# Editing a helical minibinder against a DUF1657 protein

The target, a DUF1657 domain-containing protein from Bacillota, has the sequence: MPGGDDSMTIASNVKQTLASLEGAKATMEMYGQISQEEGARQTFRRNAQRLEEVLELLRQRLQTLELEEPQYKGF

The starting minibinder is: MSMEKLLKKLEKKVKKSDDELIESAYELLKIAEDAADSADDKGGSDAIKIHEKKLERKAKKLAEIALEDEEEEEEEEEEEE

Predicted complex (target, then binder):
């Protein structure tokens, strides 16, 4: 019998979330360029910058999660 | 679990840990909260409100992933009954 691991791994969940957030960042950047109110443009641009920082953290964690999985061990 | 409860749990864990998953989940919830507040204050369009609802859902998902990973380490305290 397999080890009973029927759920997605943490790494797989993080990958899906990362891809989804990259789309959200692109949408924020678009709103930061096309929104008619300057206050709204500034808010979207700042939040897009904050989201990029989140993406960087997730990319770093994903690297460590993949190294920690039994099928992948760094040299 | 609500945004408020997720933020409270993550805030405590961020103070105790440098884990990138915890930090990213906390920051994303804060971003989603700020985005929702800005839409309410400025009367954002329907497209913006839909975008921000989707962002909130993504933020909650990441927070649940992060808390589930940490909760596995805390289960030992509940086995003593």
């Amino acid at each position: 019998m397999p080890g009973g691991d029927d759920s997605m791994t943490i790494a797989s969940n993080v990958k899906q979330t990362l891809a989804s957030l990259e789309g959200a960042k692109a949408t924020m950047e678009m709103y930061g360029q096309i929104s008619q109110e300057e206050g709204a443009r500034q808010t979207f641009r700042r939040n897009a910058q904050r989201l990029e920082e989140v993406l960087e953290l997730l990319r770093q964690r994903l690297q460590t999660l993949e190294l920690e999985e039994p099928q992948y061990k760094g040299f | 679990m609500s945004m408020e409860k997720l933020l409270k749990k993550l805030e405590k864990k961020v103070k105790k840990s440098d884990d990138e998953l915890i930090e990213s989940a906390y920051e994303l919830l804060k971003i989603a909260e700020d985005a929702a507040d800005s839409a309410d204050d400025k009367g954002g369009s329907d497209a913006i409100k839909i975008h921000e609802k989707k962002l909130e859902r993504k933020a909650k998902k990441l927070a649940e992933i992060a808390l589930e990973d940490e909760e596995e380490e805390e289960e030992e305290e509940e086995e003593e009954e």

The site is a helical surface with hydrophobic residues such as Leu21, Met28, Phe44 and Leu58, bordered by Arg50 and Arg61. The binder meets it mainly with its second and third helices. Every structure here is a prediction, and every verdict on binding is drawn from those predictions without measurement.

Each round makes several binder edits together and compares the result with the parent, the best design so far.

## Round 1

Glu23 to His, Leu28 to Ala and Ala35 to Ile leave predicted binding about the same, and the parent stays. Ile35 reaches target Met28, Phe44 and Asn47, where alanine only grazed Asn47. However, Ala28 gives up target Leu21, and His23 finds no steady partner. Gains and losses may cancel.

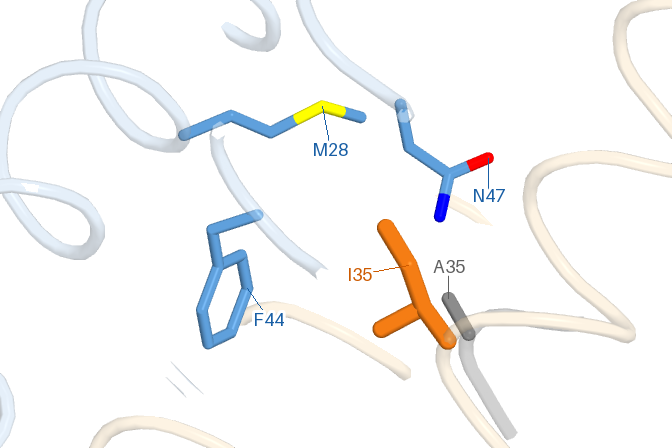
Ala35 to Ile beside target Met28, Phe44 and Asn47, with the old side chain gray, the new one orange and target residues blue. Only one of the repeated predictions is pictured each time, with dashes for its possible hydrogen bonds; the description keeps to bonds found in a majority of the models.

## Round 2

Leu21 to Met, Asp69 to Leu and Glu71 to Lys give a better predicted binder, which becomes the parent. Flexible Met21 keeps the contact with target Arg61 and adds Val14 and Leu58. Leu69 trades a salt bridge to Arg61 for packing against target Ile10 and Leu65, while position 71 stays clear of the target. Wider hydrophobic coverage probably outweighs the lost charge pair.

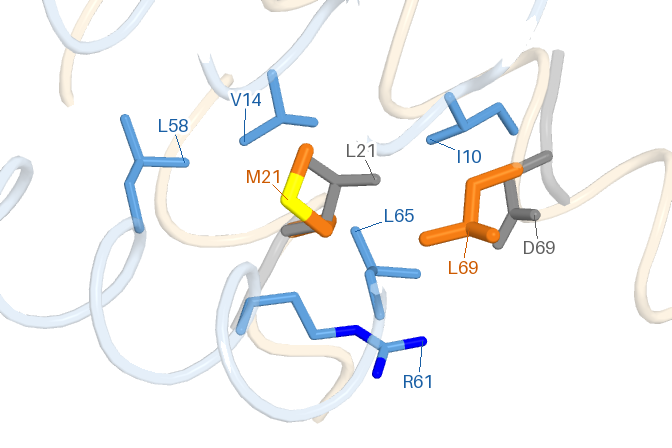
Leu21 to Met and Asp69 to Leu, with target Ile10, Val14, Leu58, Arg61 and Leu65.

## Round 3

With His51 to Tyr, Ile65 to Val and Leu69 to Phe, the design ranks far lower and is dropped. Tyr51 adds a hydrogen bond to the backbone of target Ala24, Val65 still meets target Asn13, and Phe69 adds target Arg61 to its partners. Binder Met21 loses target Leu58, but these contacts do little to explain so large a fall.

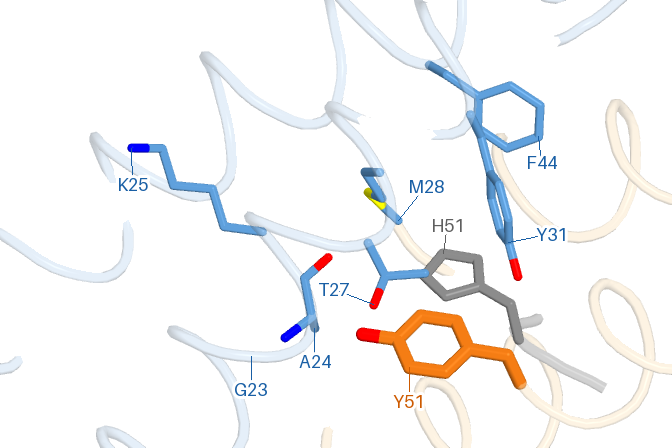
His51 to Tyr among target residues including Ala24, Thr27 and Tyr31.

## Round 4

The combination of Met21 to Glu, Ile31 to Ser and Lys61 to Thr is computed to be strongly unfavorable, and the parent stands. No reliable complex emerges. In the parent, Met21 covers target Val14 and Leu58, and Ile31 lies against target Asn47, Arg50 and Leu51. Making both polar plausibly removes two anchors, whereas binder Lys61 had only marginal contacts to lose.

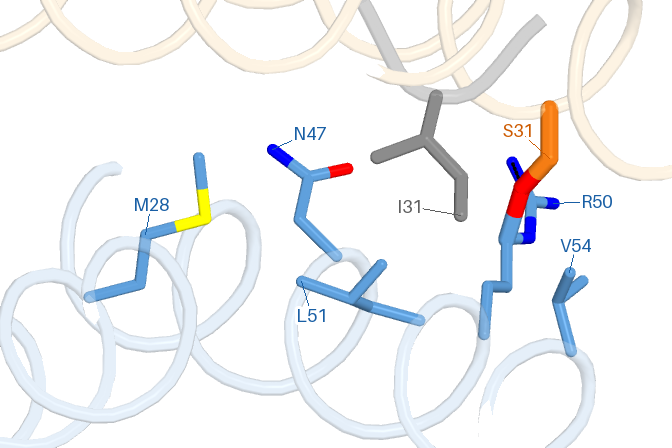
Ile31 to Ser, with target Met28, Asn47, Arg50, Leu51 and Val54.

## Round 5

After Ile31 to Phe, Glu68 to Tyr and Leu69 to Ile, the design is predicted to bind much worse and is discarded. Phe31 retains target Asn47 and Arg50 but loses Leu51, suggesting that a rigid ring fits this spot poorly. Tyr68 picks up target Ile10, and Ile69 keeps leucine's partners. Elsewhere, binder Leu28 gains target Val54 while binder Ile48 loses target Tyr31.

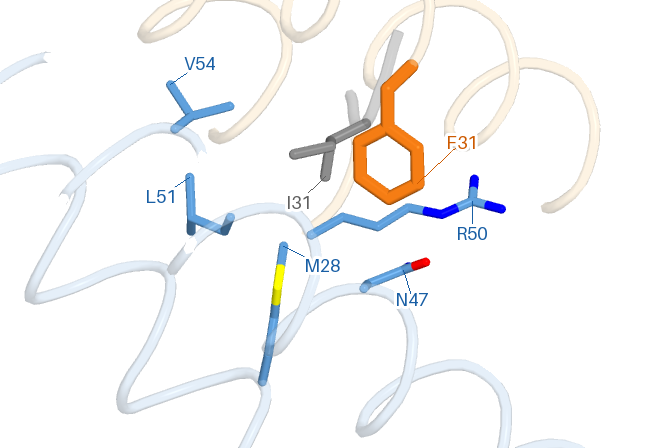
Ile31 to Phe near target Met28, Asn47, Arg50, Leu51 and Val54.

## Round 6

Glu20 to Trp, Leu28 to Met and Leu62 to Ile make a far poorer predicted binder, so none is kept. The binder cannot be placed with confidence. In the parent, Leu28 touches target Leu21, Leu62 touches target Thr17 and Leu58, and Glu20 skims the surface. Tryptophan's bulk or isoleucine's branching near the backbone could disturb the fit, but the cause is unresolved.

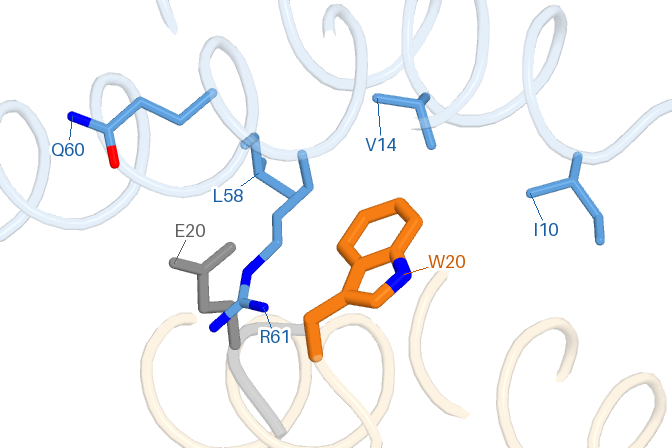
Glu20 to Trp, with target residues including Leu58, Gln60 and Arg61.

## Round 7

Leu28 to Ala, Ile31 to Leu and Glu68 to Asp are computed to be roughly neutral, leaving the parent in place. Leu31 preserves isoleucine's contacts, including target Leu51, and adds target Met28. Ala28 rests against target Val54 instead of Leu21, and position 68 remains free. Alanine at 28 has now appeared in two neutral rounds, so a large side chain seems dispensable there.

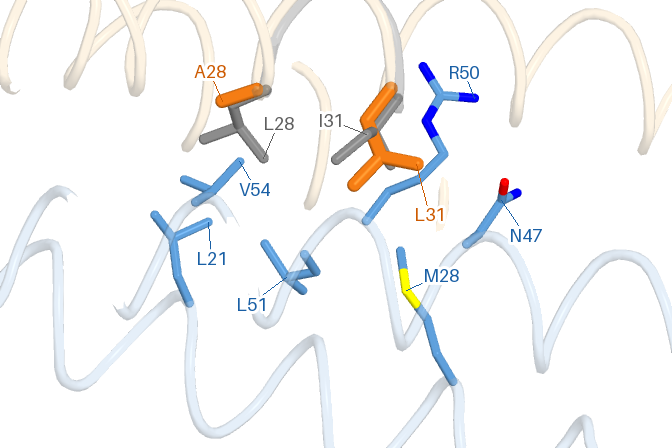
Ile31 to Leu and Leu28 to Ala, with target residues including Leu21, Met28, Leu51 and Val54.

## Round 8

The design carrying Glu20 to Asp, Leu28 to Asn and Glu73 to Thr ranks far lower and is set aside. Its binding geometry is uncertain. Asn28 puts a polar amide where leucine met target Leu21, and burying an amide without hydrogen-bond partners is costly. Removing Glu73 also eliminates a salt bridge to target Arg61, so either change could contribute.

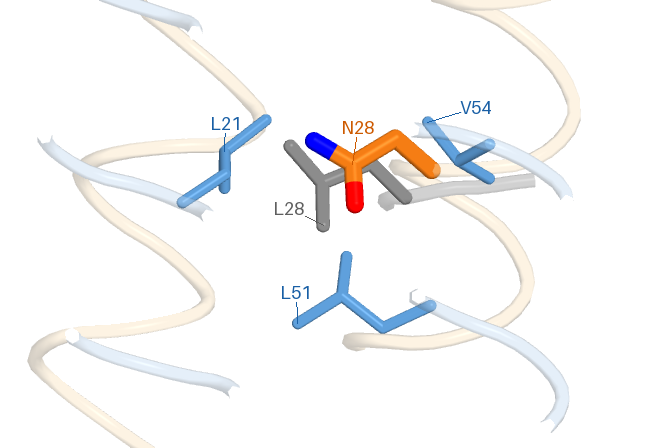
Leu28 to Asn beside target Leu21, Leu51 and Val54.

## Round 9

Leu28 to Lys, Glu68 to Ile and Leu69 to Ile are predicted to make binding much worse, and the parent remains. Modelling yields no dependable arrangement. Glu68 had no steady contact, and Ile69 could still reach target Ile10 and Leu65 in round 5. Suspicion therefore falls on Lys28, which brings charge to the hydrophobic patch around target Leu21, although isoleucine at 69 is not cleared.

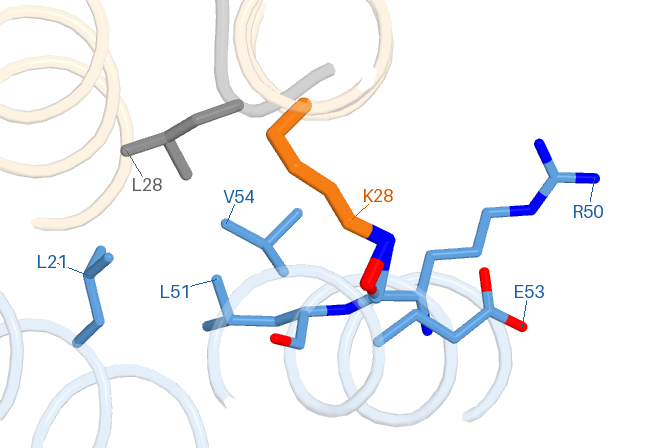
Leu28 to Lys, with target Leu21, Arg50, Leu51, Glu53 and Val54.

## Round 10

Together, Asp34 to Arg, Leu69 to Val and Glu72 to Gln are computed to be very unfavorable and are rejected. Arg34 replaces a salt bridge to target Arg50 with two positive charges side by side. The shorter Val69 holds target Ile10 but loses Leu65, while position 72 still only brushes Ile10. Repulsion and reduced packing are both likely costs.

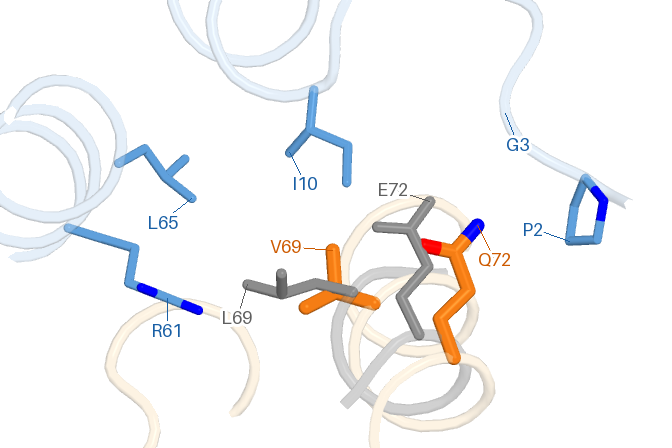
Leu69 to Val and Glu72 to Gln, with target residues including Ile10, Arg61 and Leu65.

## Round 11

A much poorer predicted binder results from Glu27 to Gln, Leu28 to Asp and Leu55 to Phe, so the parent is retained. No trustworthy complex is found. The original residues lie against target Val54, Leu21 and Met28, respectively. Asp28 introduces charge into this nonpolar region, and Phe55 may crowd it.

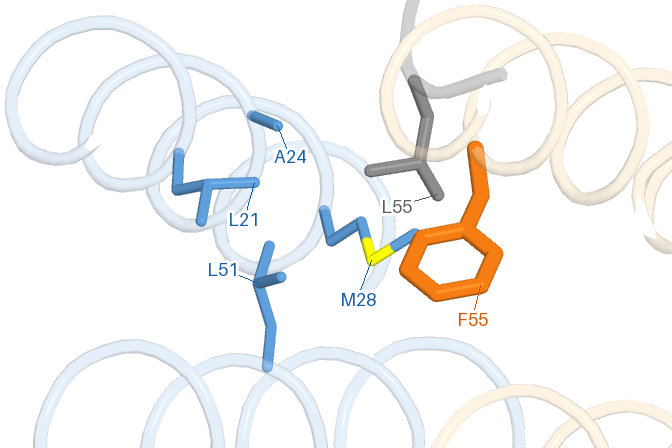
Leu55 to Phe near target Leu21, Ala24, Met28 and Leu51.

## Round 12

With Ile31 to Val, Leu55 to Phe and Glu72 to Asp, the design ranks lower and is not kept. Phe55 extends from target Met28 to Leu21, Ala24 and Leu51, showing that the ring can be accommodated in a model. Val31, a carbon shorter than isoleucine, loses target Leu51, as Phe31 did. That loss may matter more than the new contacts. Position 72 stays peripheral.

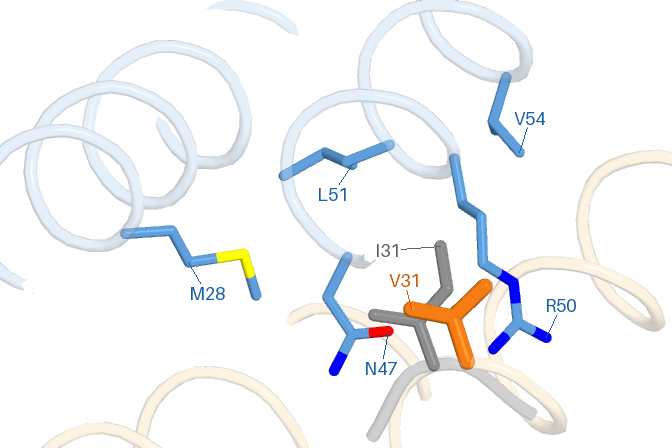
Ile31 to Val beside target Met28, Asn47, Arg50, Leu51 and Val54.

## Round 13

Leu10 to Met, Glu27 to Met and Ala35 to Phe produce a design that is predicted to bind better and becomes the parent. Phe35 spreads across target Met28, Thr43, Phe44 and Asn47, apparently filling space that alanine left empty. Met27 keeps target Val54 and adds Glu53, a neighbor that glutamate's charge would suit less well. Met10 makes no steady target contact.

Binder Asp34 also gains a salt bridge to target Arg46 and a hydrogen bond to Asn47. Both appeared in the neutral round 1, so they are unlikely to be the whole explanation.

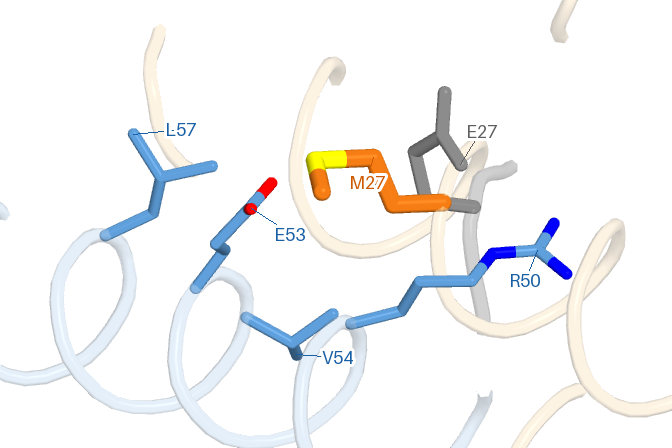
Glu27 to Met, with target Arg50, Glu53, Val54 and Leu57.

## Round 14

The set of Gly43 to Val, His51 to Met and Glu52 to Ala is computed to be favorable, and all three enter the parent. Val43 gives the binder's loop a side chain that rests on target Gly39 and Ala40. Met51 has the same partners as histidine in the outgoing parent, target Thr27, Met28 and Phe44, but its nonpolar chain may suit them better. Ala52 does not engage the target, though alanine generally favors helices.

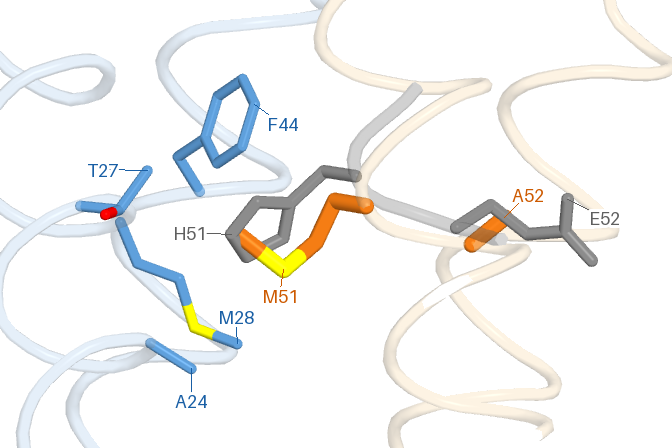
His51 to Met and Glu52 to Ala, with target Ala24, Thr27, Met28 and Phe44.

## Round 15

Leu28 to Gln, Asp34 to Glu and Leu62 to Ala yield a far poorer predicted binder, and the parent holds. Glu34 preserves the salt bridges to target Arg46 and Arg50 but loses the hydrogen bond and packing with Asn47, suggesting that length matters alongside charge. Ala62 no longer reaches target Leu58, and Gln28 presses a polar group against target Leu21 and Val54. Each could contribute.

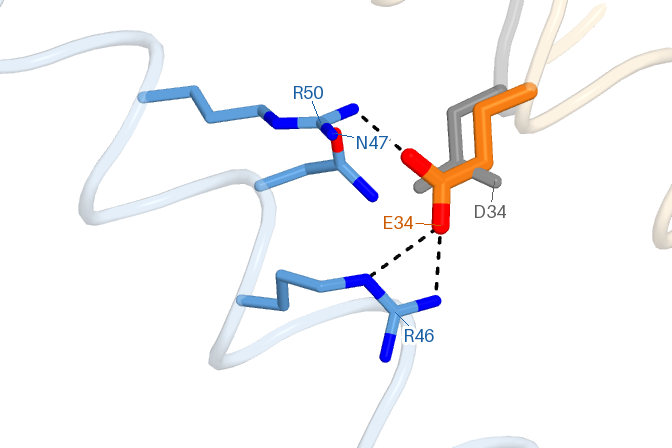
Asp34 to Glu beside target Arg46, Asn47 and Arg50.

## Round 16

Following Asp19 to Tyr, Met21 to Gln and Ala47 to Ile, the design ranks much lower and is dropped. Its position on the target is unresolved. Tyr19 cannot make aspartate's salt bridge to target Arg61, and Gln21 is a polar substitute against target Val14 and Leu58. Ile47 may also be too large where alanine sat against target Tyr31 and Phe44.

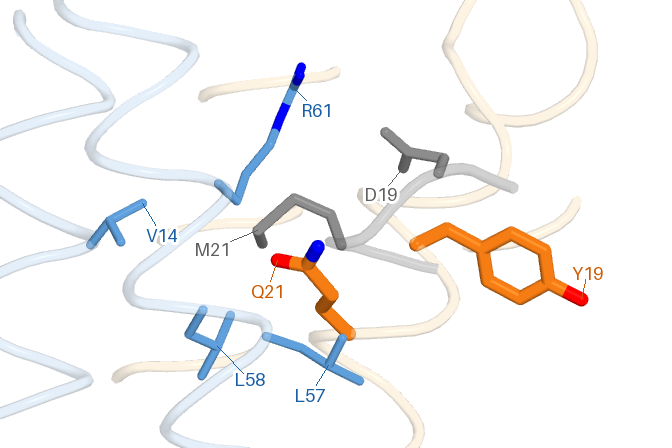
Met21 to Gln and Asp19 to Tyr, with target Val14, Leu57, Leu58 and Arg61.

## Round 17

Predicted binding is essentially unchanged by Ile48 to Leu, Lys54 to Arg and Glu73 to Arg, so the parent stays. Leu48 retains target Thr43 and Phe44 but releases Ala40, while Arg54 gains target Ala24. Arg73 gives up the salt bridge to target Arg61. That bridge thus appears dispensable here, which makes Asn28 the likelier problem in round 8.

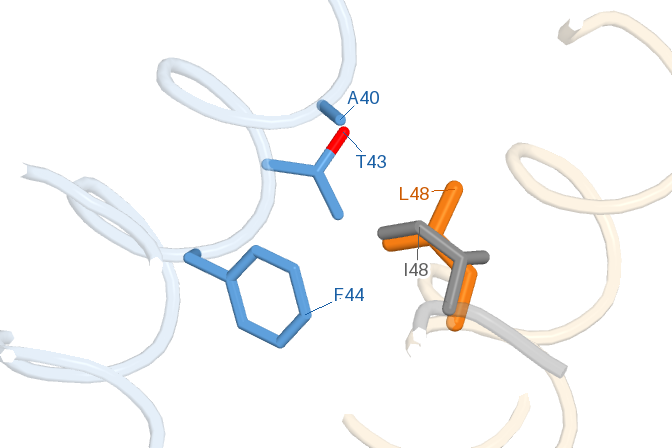
Ile48 to Leu near target Ala40, Thr43 and Phe44.

## Round 18

Met21 to Asp, Ser38 to Leu and Val43 to Phe are computed to be strongly unfavorable and are not adopted. Asp21 forms a salt bridge with target Arg61 but abandons Val14 and Leu58, reversing the kind of trade made in round 2. Leu38 swaps a hydrogen bond to target Thr43 for packing on Thr43 and Phe44, and Phe43 shifts from target Gly39 toward Glu37. Lost hydrophobic coverage at 21 is a plausible major cost.

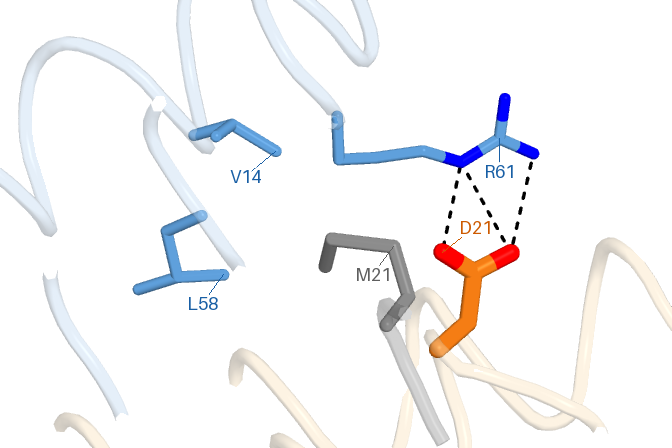
Met21 to Asp beside target Val14, Leu58 and Arg61.

## The resulting design

The best design is the parent established in round 14: MSMEKLLKKMEKKVKKSDDEMIESAYMLLKIAEDFADSADDKVGSDAIKIMAKKLERKAKKLAEIALELEKEEEEEEEEEE

It combines the edits of rounds 2, 13 and 14, is predicted to bind far better than the starting design, and has a confidently modelled interface.

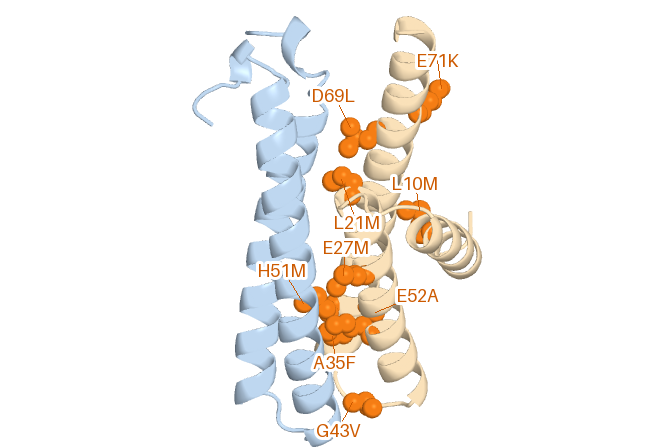
The final complex, with the target pale blue, the binder pale orange and side chains that differ from the start as orange spheres.

## What this target wants from a binder

The predictions favor a long hydrophobic face with well-placed polar partners along its edge. Since edits always came in groups, the preference at any one position is an inference.

At one end, they favor binder Met21 over target Val14 and Leu58, Leu62 against Leu58, and Leu69 over Ile10 and Leu65. In the middle, binder position 31 suits isoleucine or leucine, both of which reach target Leu51. Position 28 accepts leucine or alanine, and methionine at 27 covers target Val54. At the other end, binder Phe35 and Met51 share target Met28 and Phe44, supported by Ile48 or Leu48, with Val43 against target Gly39 and Ala40.

Along the edge, the models favor the short, acidic binder Asp34, which engages target Arg46, Asn47 and Arg50 at once. They also retain the bonds from binder Asp19 to target Arg61 and from binder Ser38 to target Thr43.

The predictions argue against polar or charged residues at binder positions 21 and 28, a positive charge at 34, and side chains at 31 that miss target Leu51. Extra bulk is no guarantee of improvement, and a new salt bridge appears to be a poor exchange for well-fitted hydrophobic packing.